Nanobody design against a DUF2470 domain-containing protein

The target is a DUF2470 domain-containing protein from Candidatus Kaiserbacteria bacterium.

Target sequence: MEKAVLYKVKPGQWNTWKEWCTEINTTLREEAILTLEEEQVLHELALGFSLGDDQYVIGFMQGECLPANTAHEINQKHRNMREQCLEKIDYAETLYNIQR

Starting nanobody, numbered sequentially along the chain: QVQLQESGGGLVQAGGSLRLSCAASGHTSSIDIVGWFRQAPGKEREFVGAIDLVFDFLSYADSVKDRFTISRDNAKNTVYLEMNNLKPEDTAVYYCAALLELTTEEYRPAVYDYWGQGTQVTVSS

Predicted complex (target, then binder):
């Protein structure tokens, strides 16, 4: 199953958020993969786009999506960065899902 | 196929604290949201707060904001409601409830799929 959430980026936080995402995708990548295995998440991605002067983020996960273990520092920092940089707007509804 | 069991209620003096537990059993991996509600005699069931277990968002009713905290222990399949600085108007039966989908309408009792039996909280002056 898949879950997705839409965020609006808070004023002035787009570069800060992208830098954190880069850190996840590079220096913290193996730690991130270990947390996905624990959470039974097969695929996680974050997508960003601009609309007018505003930036938005889509957070997406596929799998069982078990709750994150908050004892891991990477998960604590991720939550803190979301609270600093993002405002939750809504959850996404699955319209179709086709996998090869 | 989900069962919920509240515990931790009781009698406490105004200004005191209590921690309620909501233990889930059965098909717990399907639970997306756990909500806390309360009902005083002669009143409608009232939203207290909720936790989204997928993205880890918290929401609270304005009347309990800054006094109540929701937390979780994944290993025990348990969600907690920590109630601080309790007031006589917090006296009610407290219920936990489970929702098998994500929604921004978690404040509405009608959307919840499973309910616990409730635990009494009494705050004396």
């Amino acid at each position: 199953m898949e879950k997705a959430v839409l965020y609006k980026v808070k004023p002035g936080q787009w570069n800060t958020w992208k830098e954190w995402c880069t850190e996840i995708n590079t220096t913290l990548r193996e730690e991130a993969i270990l947390t996905l295995e624990e959470e039974q998440v097969l695929h996680e991605l974050a997508l960003g786009f601009s609309l007018g002067d505003d930036q938005y983020v889509i957070g997406f996960m596929q799998g069982e999506c078990l709750p994150a273990n908050t004892a891991h520092e990477i998960n604590q920092k991720h939550r803190n960065m979301r609270e600093q940089c993002l405002e939750k707007i809504d959850y996404a509804e699955t319209l179709y899902n086709i996998q090869r | 196929q989900v069962q919920l069991q509240e515990s931790g209620g009781g009698l406490v003096q105004a200004g005191g604290s209590l921690r309620l537990s909501c233990a889930a059993s059965g098909h717990t991996s399907s639970i997306d949201i756990v909500g806390w509600f309360r009902q005083a005699p002669g009143k409608e069931r009232e939203f207290v707060g909720a936790i989204d277990l997928v993205f880890d968002f918290l929401s609270y009713a304005d009347s309990v904001k800054d006094r109540f905290t929701i937390s979780r222990d994944n290993a025990k399949n348990t969600v907690y409601l920590e109630m601080n600085n309790l007031k006589p108007e917090d006296t009610a039966v407290y219920y936990c409830a489970a929702l098998l989908e994500l929604t921004t309408e978690e404040y509405r009792p009608a959307v919840y799929d499973y309910w616990g039996q409730g635990t009494q909280v009494t705050v004396s002056s």

All structures and binding changes described here are computed predictions, not measurements.

Trial 1. L53P, in CDR2, is predicted to destabilize the complex severely. The original leucine only grazes target P67, yet with proline the model cannot place the nanobody with confidence. So little contact is at stake that the cause probably lies in the loop itself, where proline would restrict the backbone and remove an amide hydrogen. The starting design remains the current lead.

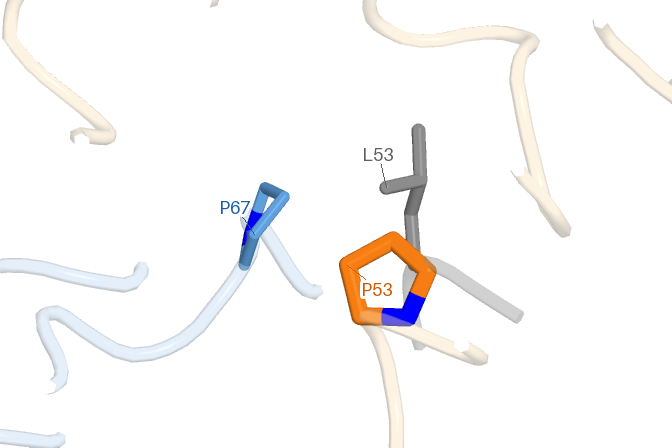
Binder mutation L53P beside target P67, with the old side chain gray, the new one orange and target residues blue, as in all the close-ups. These views use one predicted model apiece and draw its polar contacts as dashes; the text follows the consensus of the predictions, so the two can differ.

Trial 2. D52E/Y107D ranks better than the starting design. In CDR2, D52 hydrogen-bonds to Y91 on a target strand; the longer glutamate keeps that bond and also packs against the tyrosine. Position 107, in CDR3, makes no consistent contact with either side chain. Elsewhere, binder F55 gains contact with target G59 and binder D56 forms a salt bridge with target R82, while framework R72 loses its hydrogen bond to the target's A68 backbone. The extra reach at 52 is a plausible explanation, although neither mutation is tested alone. Both enter the current lead.

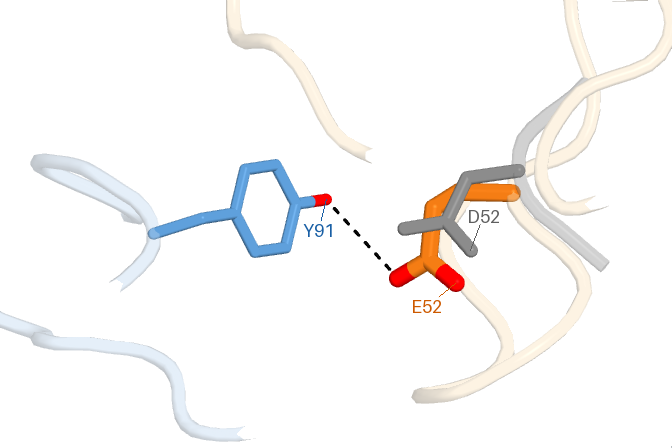
Binder mutation D52E with target Y91.

Trial 3. D56W, in CDR2, is predicted to be highly damaging. The aspartate forms salt bridges with R79 and R82 on a target helix, and its backbone hydrogen-bonds to R82. With tryptophan, no reliable binding pose emerges. A small acid suits these arginines, and the substitution probably suffers from both the lost charge and the added bulk. D56 stays.

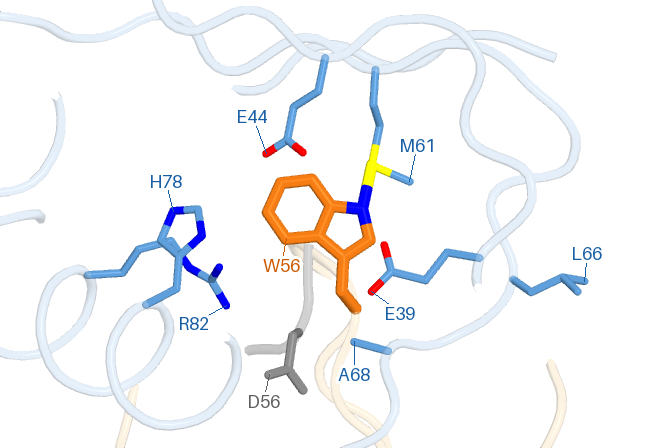
Binder mutation D56W among target residues including M61, A68, H78 and R82.

Trial 4. L58T, also in CDR2, is predicted to be tolerated, ranking level with the current lead. Leucine rests against target R79, whereas threonine hydrogen-bonds to it. Binder D56 gains packing and a backbone hydrogen bond with that arginine, and binder R72 recovers its bond to target A68, but binder F55 loses contact with target G59. These exchanges appear to balance, and the mutation is not carried forward.

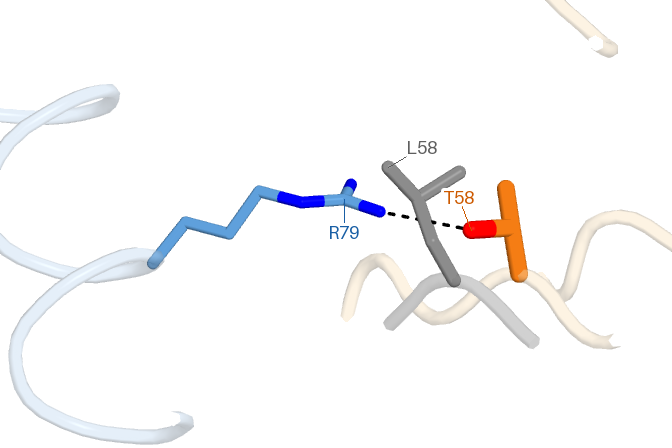
Binder mutation L58T with target R79.

Trial 5. L58Q leaves predicted binding essentially unchanged. Glutamine hardly reaches target R79, giving up most of the leucine's packing. Binder R72 again bonds to target A68, while binder F55 and D56 lose their respective contacts with target G59 and R82. Since leucine, threonine and glutamine perform alike, the side chain at 58 seems to contribute little. The current lead keeps L58.

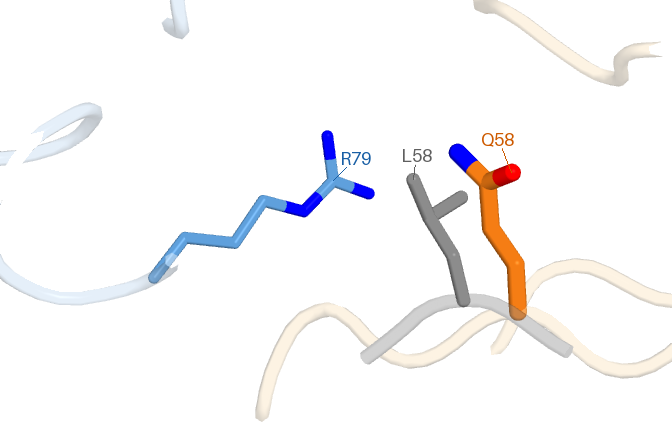
Binder mutation L58Q with target R79.

Trial 6. F57D, in CDR2, is predicted to improve binding greatly. In the current lead, the phenylalanine simply lies against target K88. Aspartate preserves that packing, forms salt bridges with target R82 and K88, and hydrogen-bonds to target Y7. Binder D56 gives up its salt bridge to R82 but gains a backbone hydrogen bond to target R79, and framework N74 trades a bond to the target's P67 backbone for contact with N69. The likely reason for the gain is that a carboxylate complements the positive charges and hydroxyl group here, which a phenyl ring leaves without a polar partner. F57D joins the current lead.

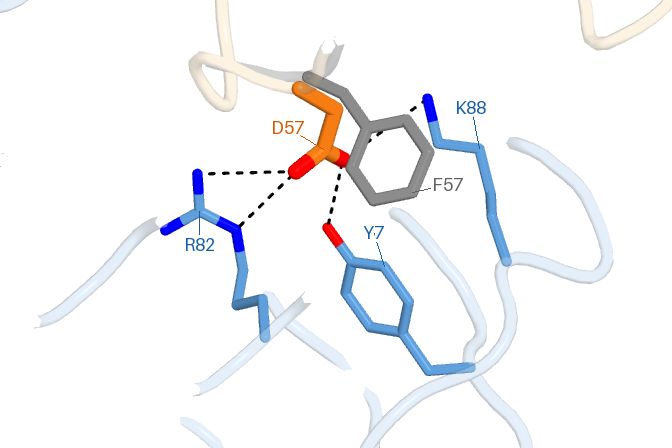
Binder mutation F57D with target Y7, R82 and K88.

Trial 7. With F55W, in CDR2, the nanobody is less likely to bind, by the model. F55 is the most extensively packed residue of the interface, lying against K3, A4, V5, G59, M61 and Y91 on the target's strands while its backbone hydrogen-bonds to R82. Tryptophan retains nearly all of this, touching F60 in place of G59. The contacts show no obvious defect, though the larger ring may fit the site less comfortably. F55 is retained.

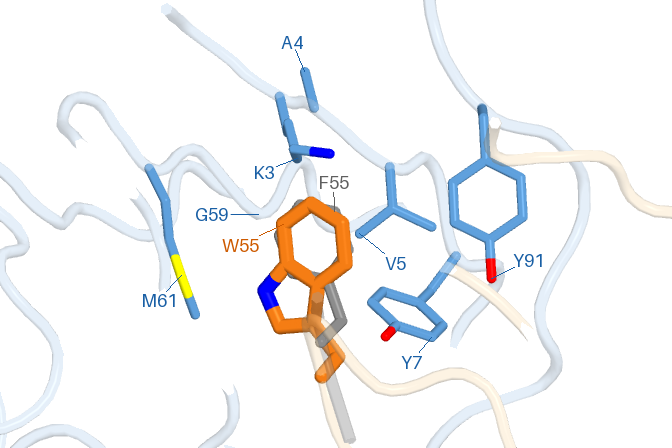
Binder mutation F55W with target residues including K3, V5, G59, M61 and Y91.

Trial 8. L102F, in CDR3, ranks far worse than the current lead. Both side chains pack against target K3 and Y91, so the visible changes lie elsewhere. Binder E52 loses its hydrogen bond to Y91, binder D57 loses its salt bridge to target K88, and binder R72 comes close to the like-charged target R79. The bulkier ring may shift the nanobody enough to disturb the polar contacts of CDR2. Leucine stays.

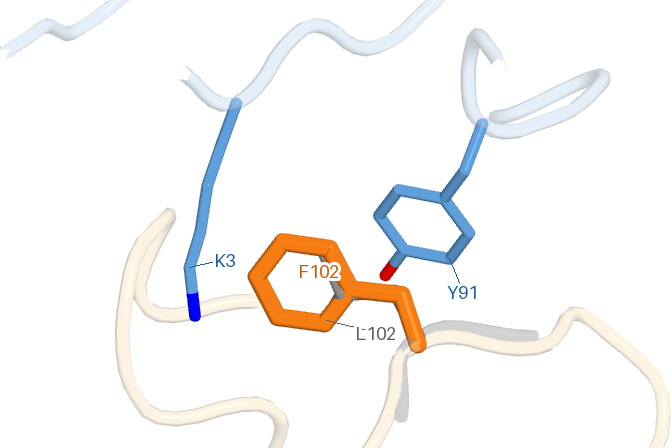
Binder mutation L102F with target K3 and Y91.

Trial 9. L102D/T103M, both in CDR3, is predicted to impair binding substantially. D102 replaces the leucine's packing on target K3 with a salt bridge and still touches target Y91; position 103 only brushes Y91 before and after. Binder V54 and R72 gain contacts with target C65 and T70, respectively. However, the hydrogen bonds from binder E52 to Y91 and from the binder's D56 backbone to target R79 disappear, as does the salt bridge from binder D57 to target K88. A new charge pair does not rescue this variant, perhaps because the site needs leucine's nonpolar shape, though T103M may share the blame. Neither mutation is kept.

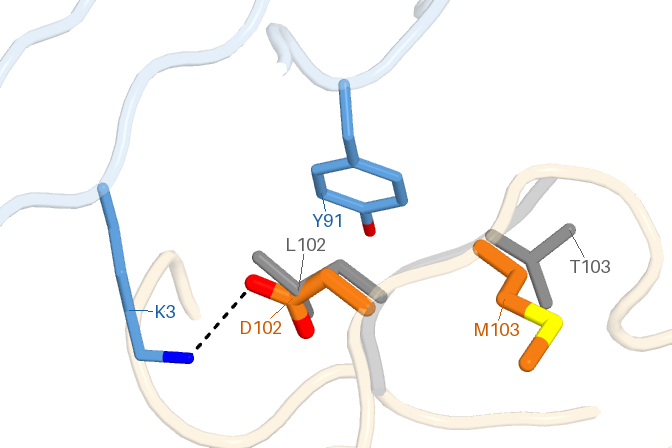
Binder mutations L102D/T103M with target K3 and Y91.

Trial 10. E52L/D57E is predicted to destabilize the complex by a wide margin. L52 packs on target Y91 but cannot hydrogen-bond to it. E57 now bonds to that tyrosine and keeps the interactions with target Y7 and the charge of K88, but it loses the salt bridge to target R82. Binder F55 also loses contact with target G59. Either the missing acid at 52 or the longer reach at 57 could account for the result, and the current lead is unchanged.

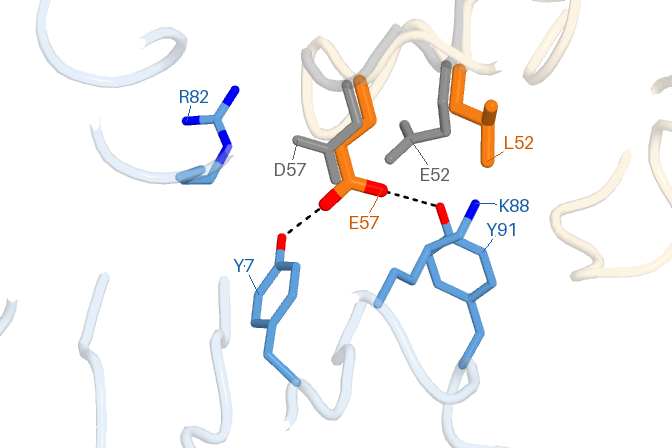
Binder mutations E52L/D57E with target Y7, R82, K88 and Y91.

Trial 11. L53W/T104I ranks about the same as the current lead. Tryptophan packs against P67 in a target loop, as leucine does in the current lead. In CDR3, isoleucine extends the threonine's contact with target Y91 to D90, while binder R72 moves near the like-charged target R79. Position 53 appears to have room for a large side chain, although opposing effects of the two mutations could be cancelling. The pair is not adopted.

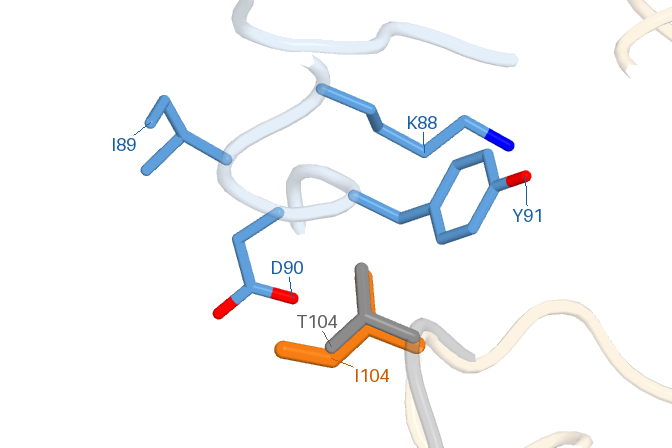
Binder mutation T104I with target K88, I89, D90 and Y91.

Trial 12. L102H/T104D makes the nanobody much less likely to bind, by the model. The current lead uses L102 to cover target K3 and Y91, and T104 to pack on Y91; the variant has no dependable pose. More polar side chains may suit this packing surface poorly, and an aspartate at 104 could be repelled by the nearby target D90. The two effects cannot be separated, and both mutations are dropped.

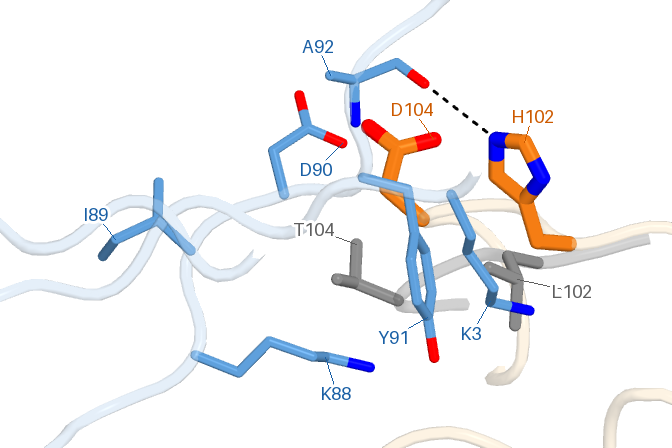
Binder mutations L102H/T104D with target residues including K3, K88, D90 and Y91.

Trial 13. F55L/L102R is predicted to be very damaging. It alters two residues that both pack on target K3 and Y91, and the model no longer settles on a trustworthy complex. Leucine would probably fill less of the site occupied by F55, while arginine would bring a positive charge next to K3. Either could be enough, so the individual costs remain unknown. The current lead stands.

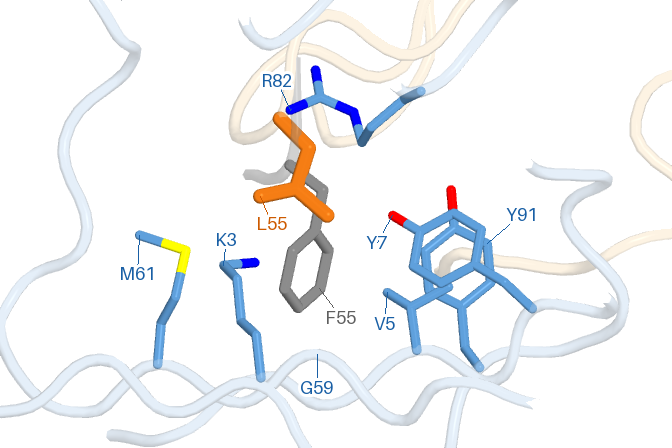
Binder mutations F55L/L102R are represented by F55L, shown with target residues including K3, V5, M61 and Y91.

Trial 14. I51L/T104V is predicted to stabilize the complex. Position 51, in CDR2, makes only glancing contact with target R79 as either residue. Valine at 104 is close to threonine in shape but has a methyl in place of the hydroxyl, and it packs on target K88 as well as Y91. A small nonpolar group plausibly suits the tyrosine ring and the lysine's hydrocarbon stem, though I51L could also help by adjusting the loop. Both mutations pass into the current lead, in which binder E52 also forms a salt bridge with K88.

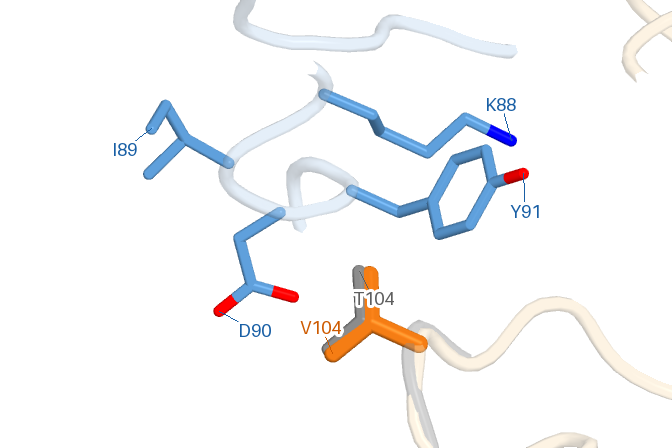
Binder mutation T104V with target K88, I89, D90 and Y91.

Trial 15. E52I/L58T ranks far below the current lead. Isoleucine keeps the packing on target Y91 but loses the glutamate's hydrogen bond to it and the salt bridge to target K88. Binder D57 also loses its hold on K88. T58 hydrogen-bonds to target E83 instead of packing on R79. Because L58T alone is tolerated on an earlier lead in trial 4, E52I is the more probable cause. Neither is carried forward.

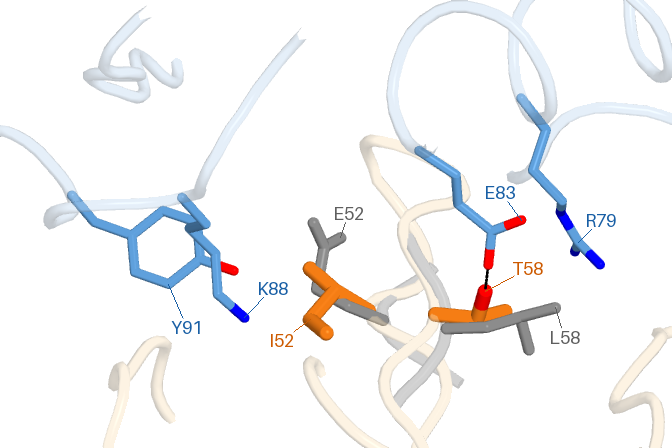
Binder mutations E52I/L58T with target R79, E83, K88 and Y91.

Trial 16. E52V/L53M is predicted to impair binding sharply. Methionine preserves the packing on target P67, but valine, though still touching target Y91, forfeits the polar interactions with Y91 and K88. Binder E106 picks up a salt bridge to K88, while binder F55, D56 and D57 lose packing on target G59, A68 and K88, respectively. Every variant with a hydrophobic residue at 52 fares badly, which suggests that the acid matters, although each carries a second mutation. The current lead keeps E52 and L53.

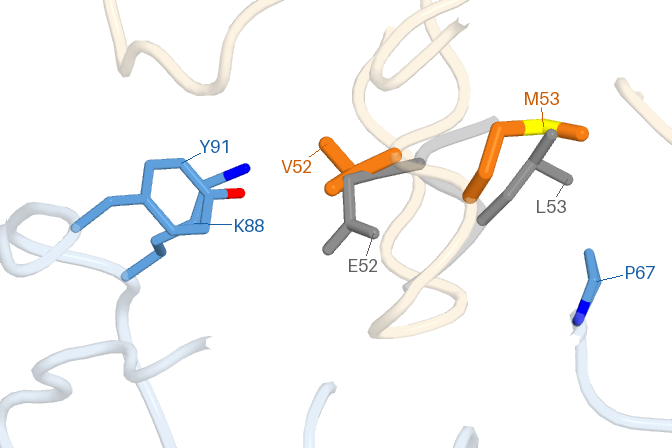
Binder mutations E52V/L53M with target P67, K88 and Y91.

Trial 17. T103Y/V104M, in CDR3, ranks worse than the current lead. Tyrosine at 103 remains at the fringe of target Y91, like the threonine it replaces. Methionine at 104 adds target I89 and D90 to the valine's contacts with K88 and Y91. The broader contact does not explain the decline, which could reflect methionine's flexibility or an effect of Y103 on the loop. Both are set aside.

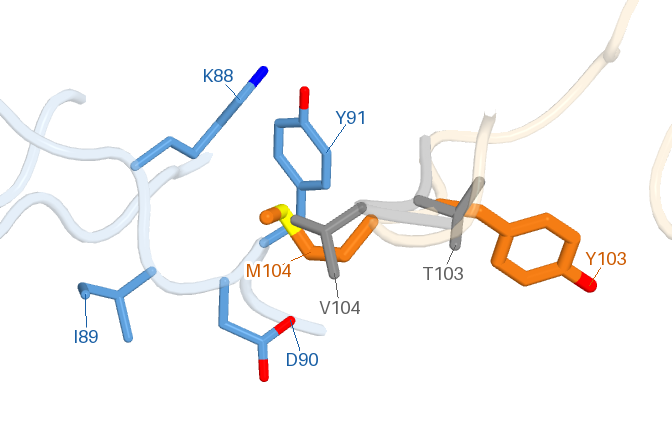
Binder mutations T103Y/V104M with target K88, I89, D90 and Y91.

Trial 18. V54L, in CDR2, is predicted to destabilize the complex considerably. Valine packs on target K3, and leucine reaches further, to M61 and C65. At the same time, D32 in CDR1 loses its salt bridge to K3, and binder D56 loses contact with target A68. The larger side chain probably crowds the area around the lysine, costing more than its added packing returns. V54 stays.

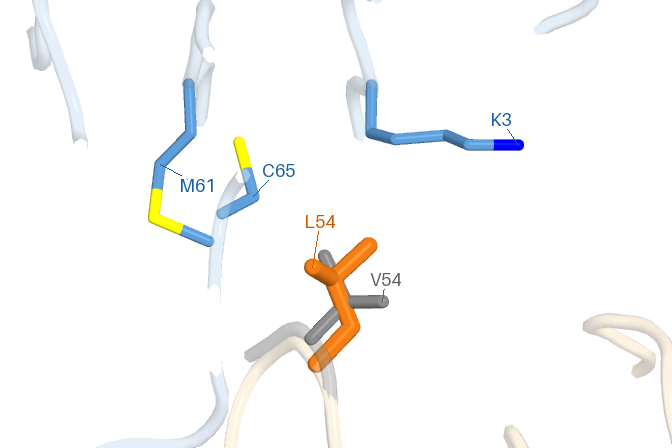
Binder mutation V54L with target K3, M61 and C65.

The best design overall is the lead from trial 14, which carries I51L/D52E/F57D/T104V/Y107D. It ranks far better than the starting nanobody, and its interface is predicted with confidence.

Final sequence: QVQLQESGGGLVQAGGSLRLSCAASGHTSSIDIVGWFRQAPGKEREFVGALELVFDDLSYADSVKDRFTISRDNAKNTVYLEMNNLKPEDTAVYYCAALLELTVEEDRPAVYDYWGQGTQVTVSS

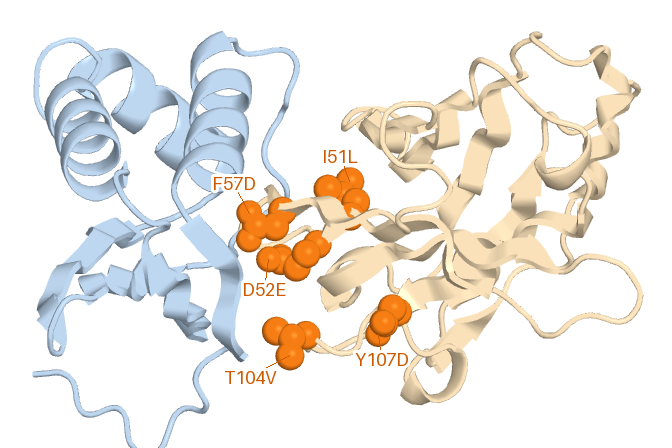
The whole final complex, with the target pale blue, the binder pale orange and the side chains that differ from the start as orange spheres.

Against this target, the predictions favor a closely fitted nonpolar center flanked by acids, with CDR2 supplying most of the interface. Binder F55 covers the strand surface around target V5, M61 and Y91, and phenylalanine is preferred there to tryptophan. Binder V54 and L102 pack on target K3, with L102 and V104 also covering Y91. Modestly sized aliphatic side chains are favored at these three positions.

The acids meet the target's basic residues: binder D32 pairs with K3, E52 with K88, D56 with R79, and D57 with R82 and K88. Binder E52 and D57 also hydrogen-bond to target Y91 and Y7, respectively. Aspartate at 57 gives the clearest predicted gain from a single mutation. Binder position 58 accepts polar replacements, and 53 appears to accept bulk.

The predictions argue against proline at binder position 53, hydrophobic replacements for E52, tryptophan at 56 and larger side chains at 54, 55 or 102. Variants with charged or polar residues at 102 also fare poorly, though always alongside another mutation. Added contacts are a poor guide by themselves, especially when they come at the expense of the salt bridges to target K3 and K88.